A methionine, its flexible hydrophobic side chain set on a helix, marks this largely helical site on the Rap1a immunity protein domain-containing protein of Bradyrhizobium erythrophlei. The binder is a nanobody. Every structure and effect on binding described here comes from prediction, with nothing measured.

The target, possibly one domain of the protein: MRRTSLTVALIVDLSVPAFGGYIGSYADWRDLSAEQKSGYMMGAYDLGLNTMIENDLYSEANMRGISSCTQQSKLNSGMLVRLVETYYAQNPDSWTLPPSQVLTTGLFAMCKTYINNFRRAKGLDLLK

The starting nanobody: EVQLVESGGGLVQAGGSLRLSCVASGITSISDNMAWYRQPPGNERDWVATIFKELKLYADSVKGRFTVSRDNAKNTLYLQMNSLEPEDTATYYCWDPENEIWGQGTLVTVSS

Predicted structure:
């Protein structure tokens, strides 16, 4: 006897974005499965890395710095999930922030020296 | 001048344990972002573990066997290595990306 799992479960996963996005807070993030968290981090990382603002040297330096940093440590999406979860655990005031913003904040902090090497080469202001 | 000095390496039998230390001097506090790398004989330097504040990340080859930690009061980074395998034989380096400085390295040899 063959049971067919219809795509109804996929349809009920459709949601509309709130003010902070589809996943707008720690509470929303906490309810995601491990697979959803990993996929979300891949999407957030790829968008941030591949969204170049034309004629913006800061955008280019940040993108290259983060890419260099993550490649040197071979960071995968599961490690990005751990970065975000560690940040939330250490910063309760951040629980109202979306995980995409937490990811960006965490990567800028972790990869600061890599970003600053590219910023310095372009004569840009360095991250503190 | 900032310096990193590794210690704790040596010869150990497979299945054994070692604890490496990396002492930072010339700074008031160890950086939030620190890492361990290793260079096996005849090979390139390879990432082992990172500690960033409370975040701890590990290469797949060492996950579950190695633990990175630090003692900020002693300006010291640690690598606890358990269940050592011959493939873990390498010179181990600590890395401080904030100050852009490597330690001199400590040799770990794991015999079968």
């Amino acid at each position: 006897m063959r049971r067919t799992s219809l795509t109804v479960a996929l349809i009920v996963d459709l949601s509309v974005p709130a003010f902070g996005g589809y996943i707008g807070s720690y509470a929303d993030w906490r309810d995601l499965s491990a697979e959803q968290k990993s996929g979300y981090m891949m999407g957030a990382y790829d968008l941030g890395l591949n969204t170049m603002i034309e004629n913006d040297l800061y955008s280019e330096a940040n993108m290259r710095g983060i890419s260099s940093c993550t490649q040197q440590s071979k960071l995968n999406s599961g490690m990005l999930v751990r970065l975000v979860e560690t940040y939330y655990a250490q910063n309760p005031d951040s629980w109202t922030l979306p995980p995409s913003q937490v990811l960006t904040t965490g990567l800028f902090a972790m990869c600061k020296t890599y970003i600053n090497n590219f910023r310095r080469a372009k004569g840009l202001d360095l991250l503190k | 001048e900032v310096q990193l000095v590794e210690s704790g390496g040596g010869l150990v039998q497979a299945g054994g344990s070692l604890r490496l230390s990396c002492v930072a001097s010339g700074i008031t506090s160890i950086s939030d972002n620190m890492a361990w790398y290793r260079q096996p004989p005849g090979n390139e330097r390879d990432w082992v573990a990172t500690i960033f504040k409370e975040l701890k990340l590990y290469a797949d080859s060492v996950k579950g066997r190695f633990t990175v930690s630090r003692d900020n009061a002693k300006n010291t980074l640690y690598l606890q290595m358990n269940s050592l395998e011959p493939e873990d034989t390498a010179t181990y380096y600590c890395w401080d990306p904030e100050n852009e400085i490597w330690g001199q390295g400590t040799l770990v040899t794991v015999s079968s």

Numbering runs sequentially along each chain. Replacements are always in the nanobody, and each variant is compared with the parent, the best design so far.

What does Asn33Glu/Thr50Val/Lys56Asn do?

Result: It comes out far behind in the prediction, with no reliable binding pose. In the parent, CDR1's Asn33 hydrogen-bonds to the backbone of target Met110, while Thr50 and Lys56 in CDR2 only graze the target. Glutamate is longer, charged and normally unable to donate a hydrogen bond, so it may fit poorly, though the three effects cannot be separated.

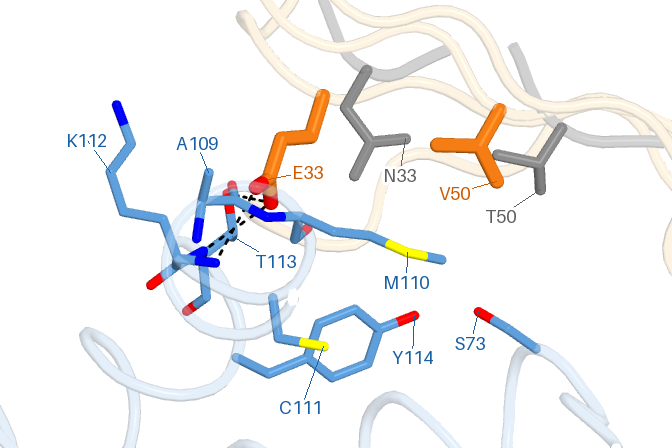
Asn33Glu and Thr50Val near target Ser73 and Met110, with old side chains gray, new ones orange and target residues blue. These views use one predicted model apiece and draw its polar contacts as dashes; the discussion ignores those that don't recur across predictions.

How does Asn33Lys/Tyr58Leu/Glu98Asp fare?

Result: The calculation strongly disfavors it and finds no convincing pose. Tyr58 only brushes target Met79, and Glu98 target Lys112 and Thr113. Asn33 has the more specific contact, which a long lysine might overshoot, but it is not changed alone.

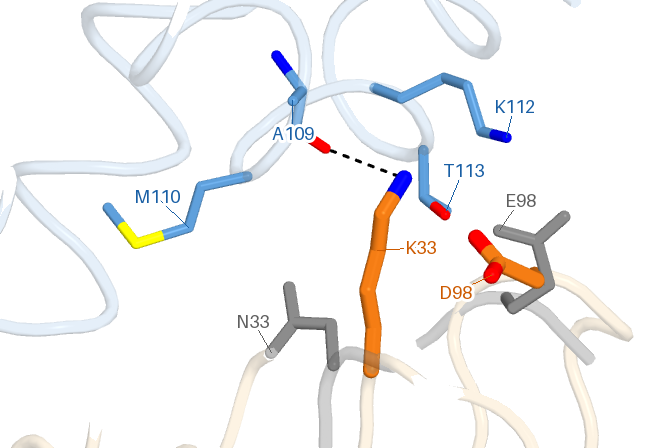
Asn33Lys and Glu98Asp near target Met110, Lys112 and Thr113.

What about Phe52Leu, in CDR2?

Result: This variant falls far behind in the prediction. Phe52 rests against target Ala109 and Met110, and with leucine no dependable pose remains. Both side chains are hydrophobic, so the patch probably needs the ring's size or flat face, which suits packing against methionine.

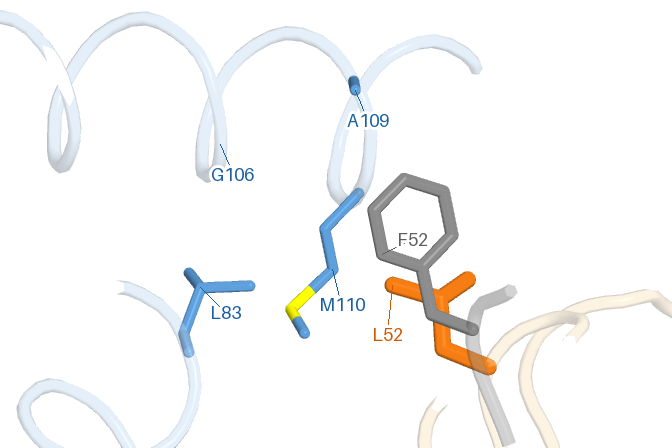
Phe52Leu near target Ala109 and Met110.

What follows from Leu55Gln/Leu57Tyr/Trp95Phe?

Result: The variant is heavily disfavored by the calculation, and its placement is uncertain. The parent's Leu55 nestles against target Arg82, Leu83 and Thr86, and Leu57 against Met79, while Trp95 skims Gln72 and Tyr114. A polar amide and a bulky ring may both disturb the leucines' packing.

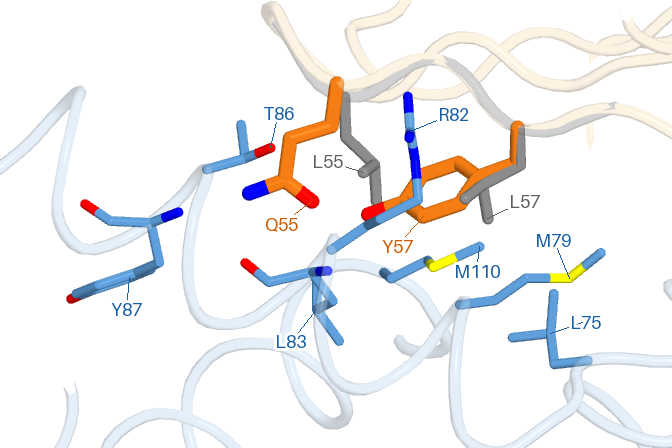
Leu55Gln and Leu57Tyr, laid onto the parent's pose, near target Met79, Arg82 and Leu83.

How does Phe52Leu/Pro97Gln/Asn99His compare?

Result: It trails far behind in the prediction, without a credible pose. In the parent's CDR3, the Pro97 backbone hydrogen-bonds to target Thr113, and Asn99 has no lasting contact. Phe52Leu was damaging by itself, so little can be learned about the other two.

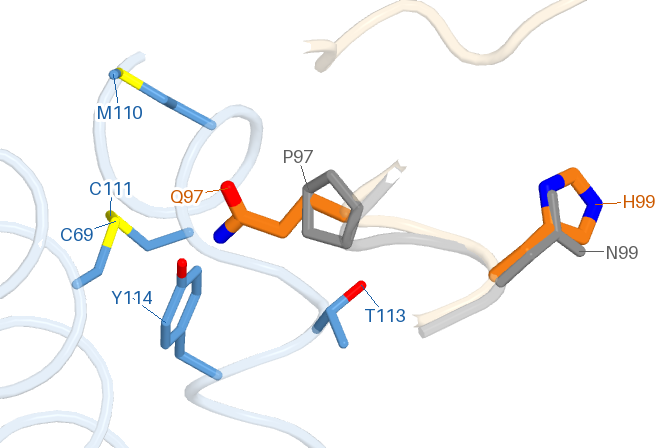
Pro97Gln and Asn99His, laid onto the parent's pose, near target Thr113 and Tyr114.

What does Lys56Thr do?

Result: It comes out about level in the prediction. Lys56 only grazed target Arg82, whereas Thr56 hydrogen-bonds to it through the backbone. In the framework, Tyr37 loses its hydrogen bond to target Gln72, and Asp46 its salt bridge to target Lys74. Gain and losses may cancel, and the parent stays.

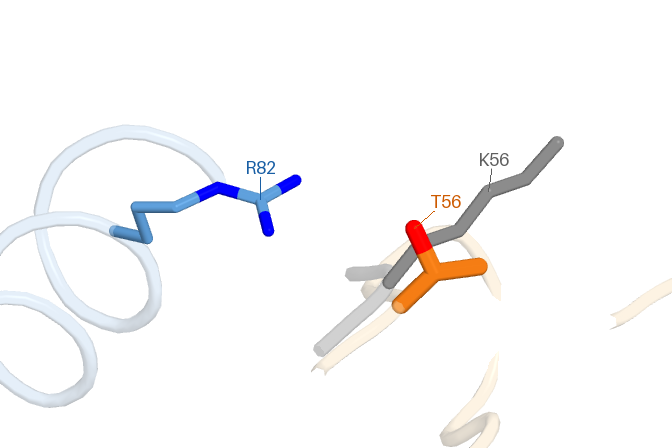
Lys56Thr beside target Arg82.

And Tyr58Phe/Pro97Thr/Glu98Asp?

Result: The calculation favors this variant, which becomes the parent. Phe58 still brushes target Met79, Thr97 keeps the backbone hydrogen bond to target Thr113, and the shorter Asp98 grazes Thr113 but no longer Lys112. The nanobody's Tyr37 loses its bond to target Gln72, while its Lys56 now makes a backbone hydrogen bond to target Arg82. Removing proline's ring may let CDR3 settle differently, but the contacts do not clearly explain the gain or credit any one replacement.

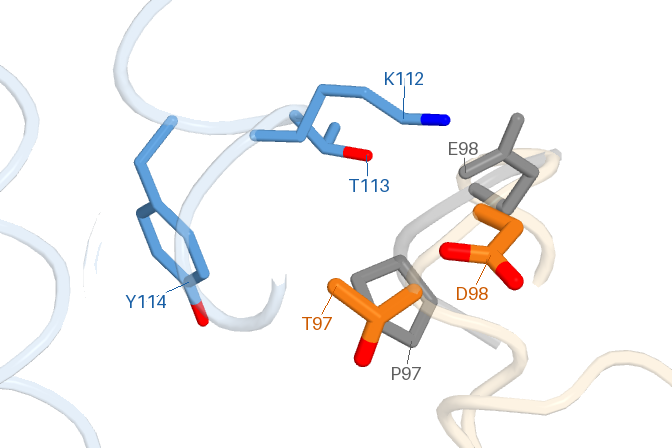
Pro97Thr and Glu98Asp near target Lys112, Thr113 and Tyr114.

What does Lys56Thr do in this parent?

Result: Here it lands far behind in the prediction, with no trustworthy pose. Lys56 already has the backbone bond to target Arg82, so threonine may have nothing left to add. That does not explain so large a drop, but a replacement's effect evidently depends on the surrounding sequence.

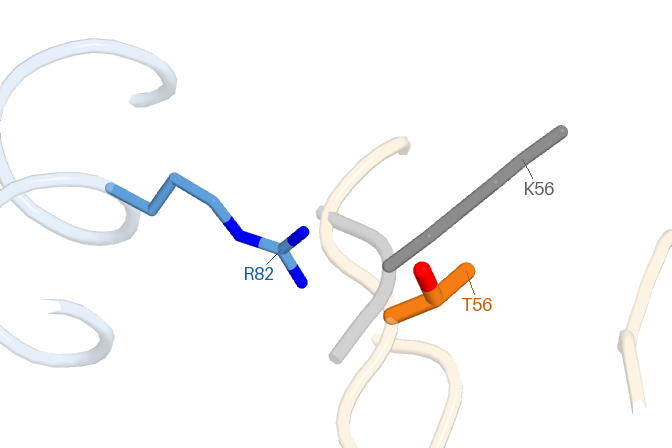
Lys56Thr next to target Arg82.

How is Leu55Phe/Lys56Ala/Asp98Ser received?

Result: The calculation disfavors it by a wide margin and cannot place it reliably. Phenylalanine may crowd the space Leu55 fills against target Arg82, Leu83 and Thr86. The variant also drops Lys56, sensitive in this parent, and Asp98, which lightly touches target Thr113, so the cause is unresolved.

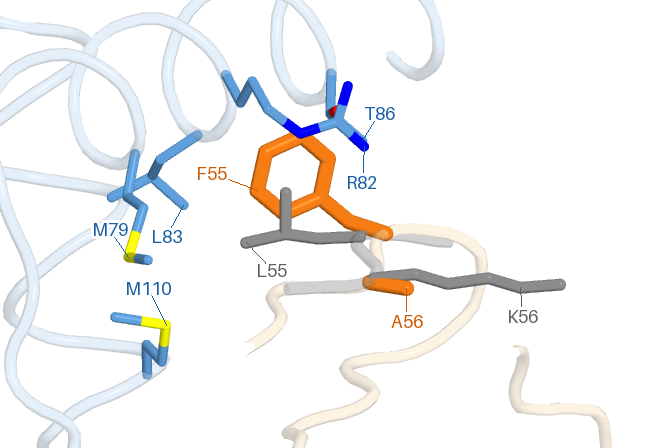
Leu55Phe and Lys56Ala, laid onto the parent's pose, near target Arg82, Leu83 and Thr86.

What happens with Glu54Asp/Lys56Trp/Phe58Asp?

Result: It comes out well behind in the prediction, lacking a settled pose. Glu54 lies against target Gln90, which aspartate may be too short to reach. Tryptophan adds bulk where the nanobody's backbone meets target Arg82, and Asp58 puts a charge near hydrophobic target Met79. Any of these could contribute.

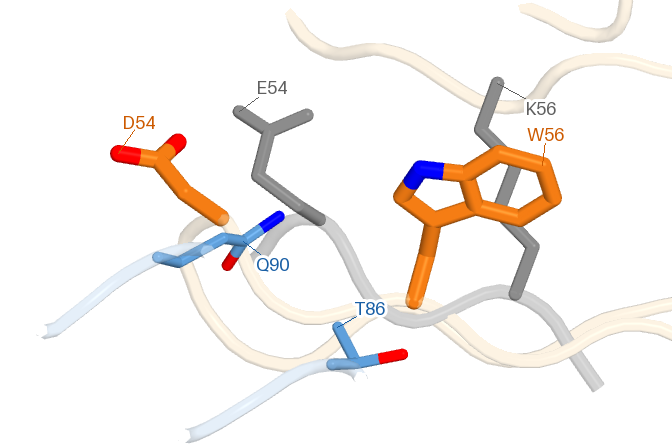
Glu54Asp and Lys56Trp near target Thr86 and Gln90.

What about Thr50Leu?

Result: It comes out ahead in the prediction and is carried forward. Thr50 only brushed target Ser73, while leucine also reaches target Leu75. The contacts remain light, but a longer nonpolar side chain plausibly fills space beside that hydrophobic loop residue.

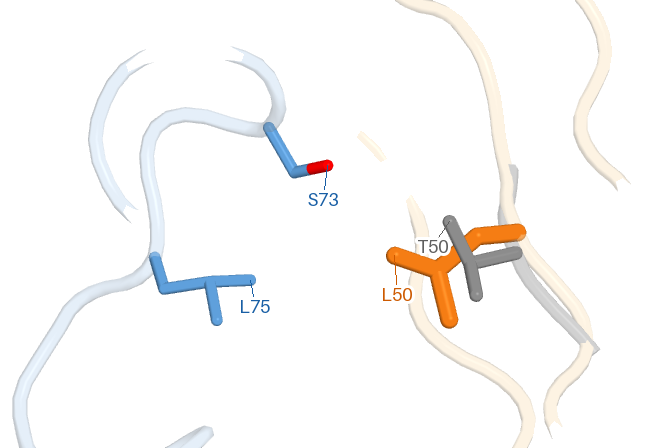
Thr50Leu near target Ser73 and Leu75.

How does Asn33Tyr/Phe52Met/Glu100Asn perform?

Result: It is strongly disfavored by the calculation, and no clear pose emerges. Asn33 and Phe52 both engage target Met110, and CDR3's Glu100 leans on target Thr113 while hydrogen-bonding to Asn117. Tyrosine may be too large, methionine lacks a ring, and asparagine has less reach than glutamate, though none is tested alone.

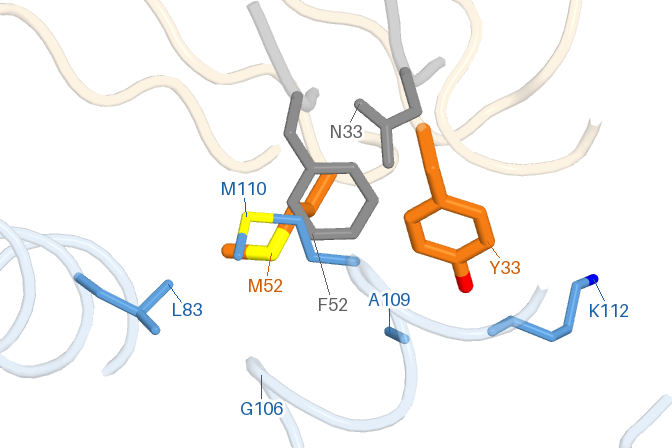
Phe52Met and Asn33Tyr near target Ala109 and Met110.

And Phe52Ala/Leu57Ile/Glu100Phe?

Result: The prediction puts it far behind, with its placement unresolved. Alanine would leave target Ala109 and Met110 largely uncovered, and phenylalanine cannot reproduce Glu100's side-chain hydrogen bonding. Isoleucine also shifts the branch point of Leu57, which now rests on target Met79 and Arg82. Their separate costs are unknown.

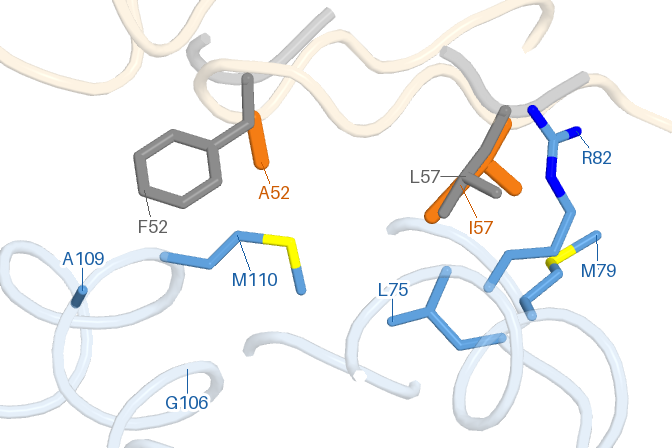
Leu57Ile and Phe52Ala, laid onto the parent's pose, near target Met79, Arg82 and Met110.

What does Thr97Ser do?

Result: The calculation disfavors it sharply. Serine keeps the backbone hydrogen bond to target Thr113 but loses the packing against target Tyr114 that threonine has in this parent. The two differ only by a methyl group, which probably supplies that contact or steadies the loop.

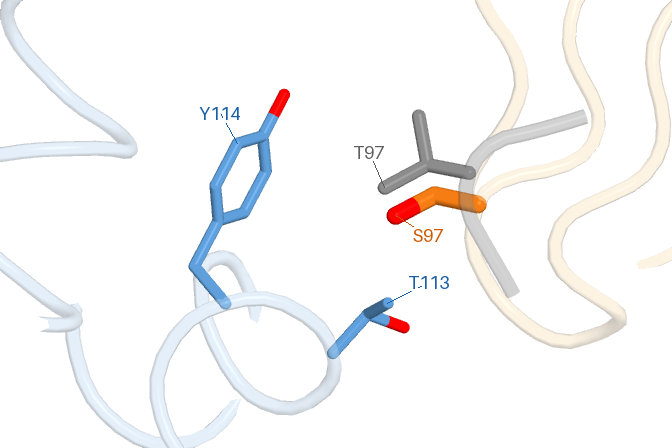
Thr97Ser near target Thr113 and Tyr114.

How does Phe52Leu fare in this parent?

Result: Again it falls far behind in the prediction and has no dependable pose. The replacements adopted since the start apparently cannot make up for losing the ring against target Ala109 and Met110.

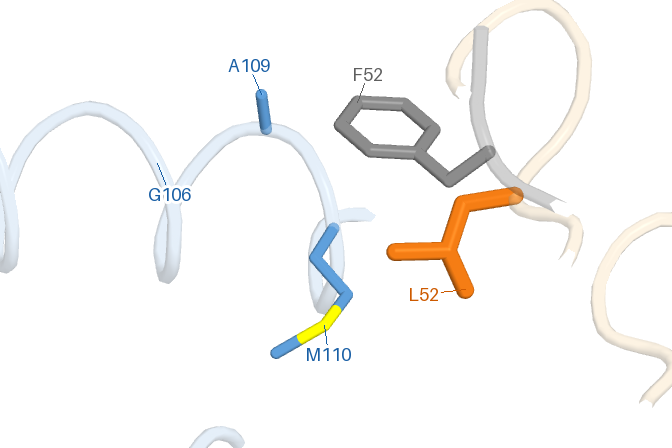
Phe52Leu near target Gly106, Ala109 and Met110.

What comes of Asn33Tyr/Leu50Lys/Phe52Leu?

Result: The variant is heavily disfavored by the calculation, without a convincing pose. Phe52Leu could account for this alone. Tyrosine may also disrupt Asn33's bond to target Met110, and lysine would put a charge beside target Leu75.

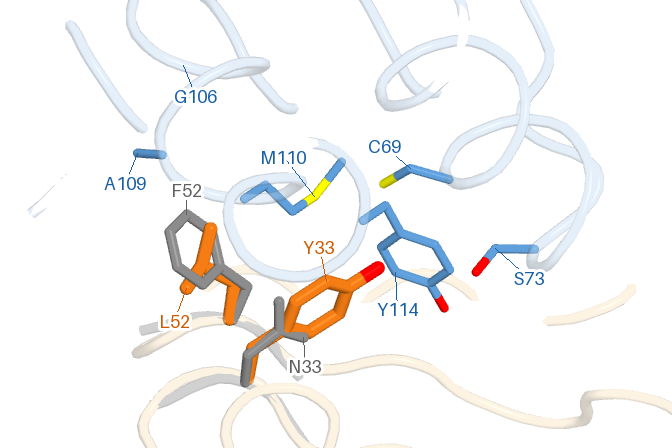
Phe52Leu and Asn33Tyr, laid onto the parent's pose, near target Ala109 and Met110.

The best design overall carries Thr50Leu/Tyr58Phe/Pro97Thr/Glu98Asp. It comes out far ahead of the starting nanobody in the prediction, although its modelled interface is only moderately certain.

Its sequence: EVQLVESGGGLVQAGGSLRLSCVASGITSISDNMAWYRQPPGNERDWVALIFKELKLFADSVKGRFTVSRDNAKNTLYLQMNSLEPEDTATYYCWDTDNEIWGQGTLVTVSS

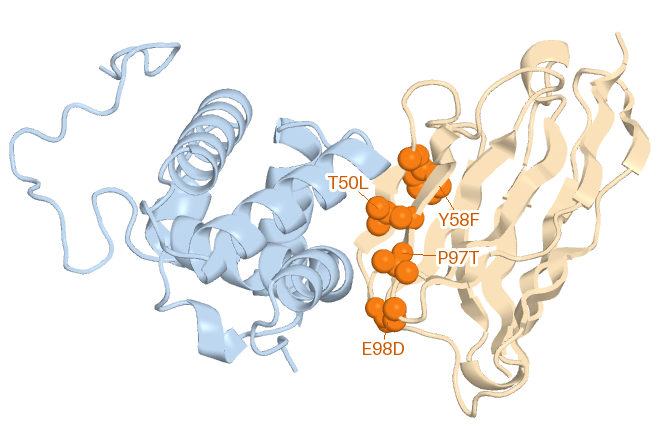
The final complex, with the target pale blue, the nanobody pale orange and side chains that differ from the start as orange spheres.

For this target, the predictions favor an aromatic ring at nanobody position 52 against target Ala109 and Met110, leucine at 50 toward target Leu75, and threonine at 97 against target Thr113 and Tyr114. Lys56 is best kept in the final sequence, where its backbone bonds to target Arg82.

Other preferences rest on combined replacements and are less certain: a compact amide at 33 for the target's Met110 backbone, leucines at 55 and 57 along the target helix from Met79 to Thr86, and glutamates at 54 and 100 to reach target Gln90 and Asn117. The framework contributes untested contacts, Asp46 pairing with target Lys74 and Trp47 resting on target Ser73 and Met79.

The calculations argue most clearly against leucine at 52 and serine at 97, and more tentatively against charged or bulky residues at 33. On this surface, even a conservative replacement can carry a large predicted cost.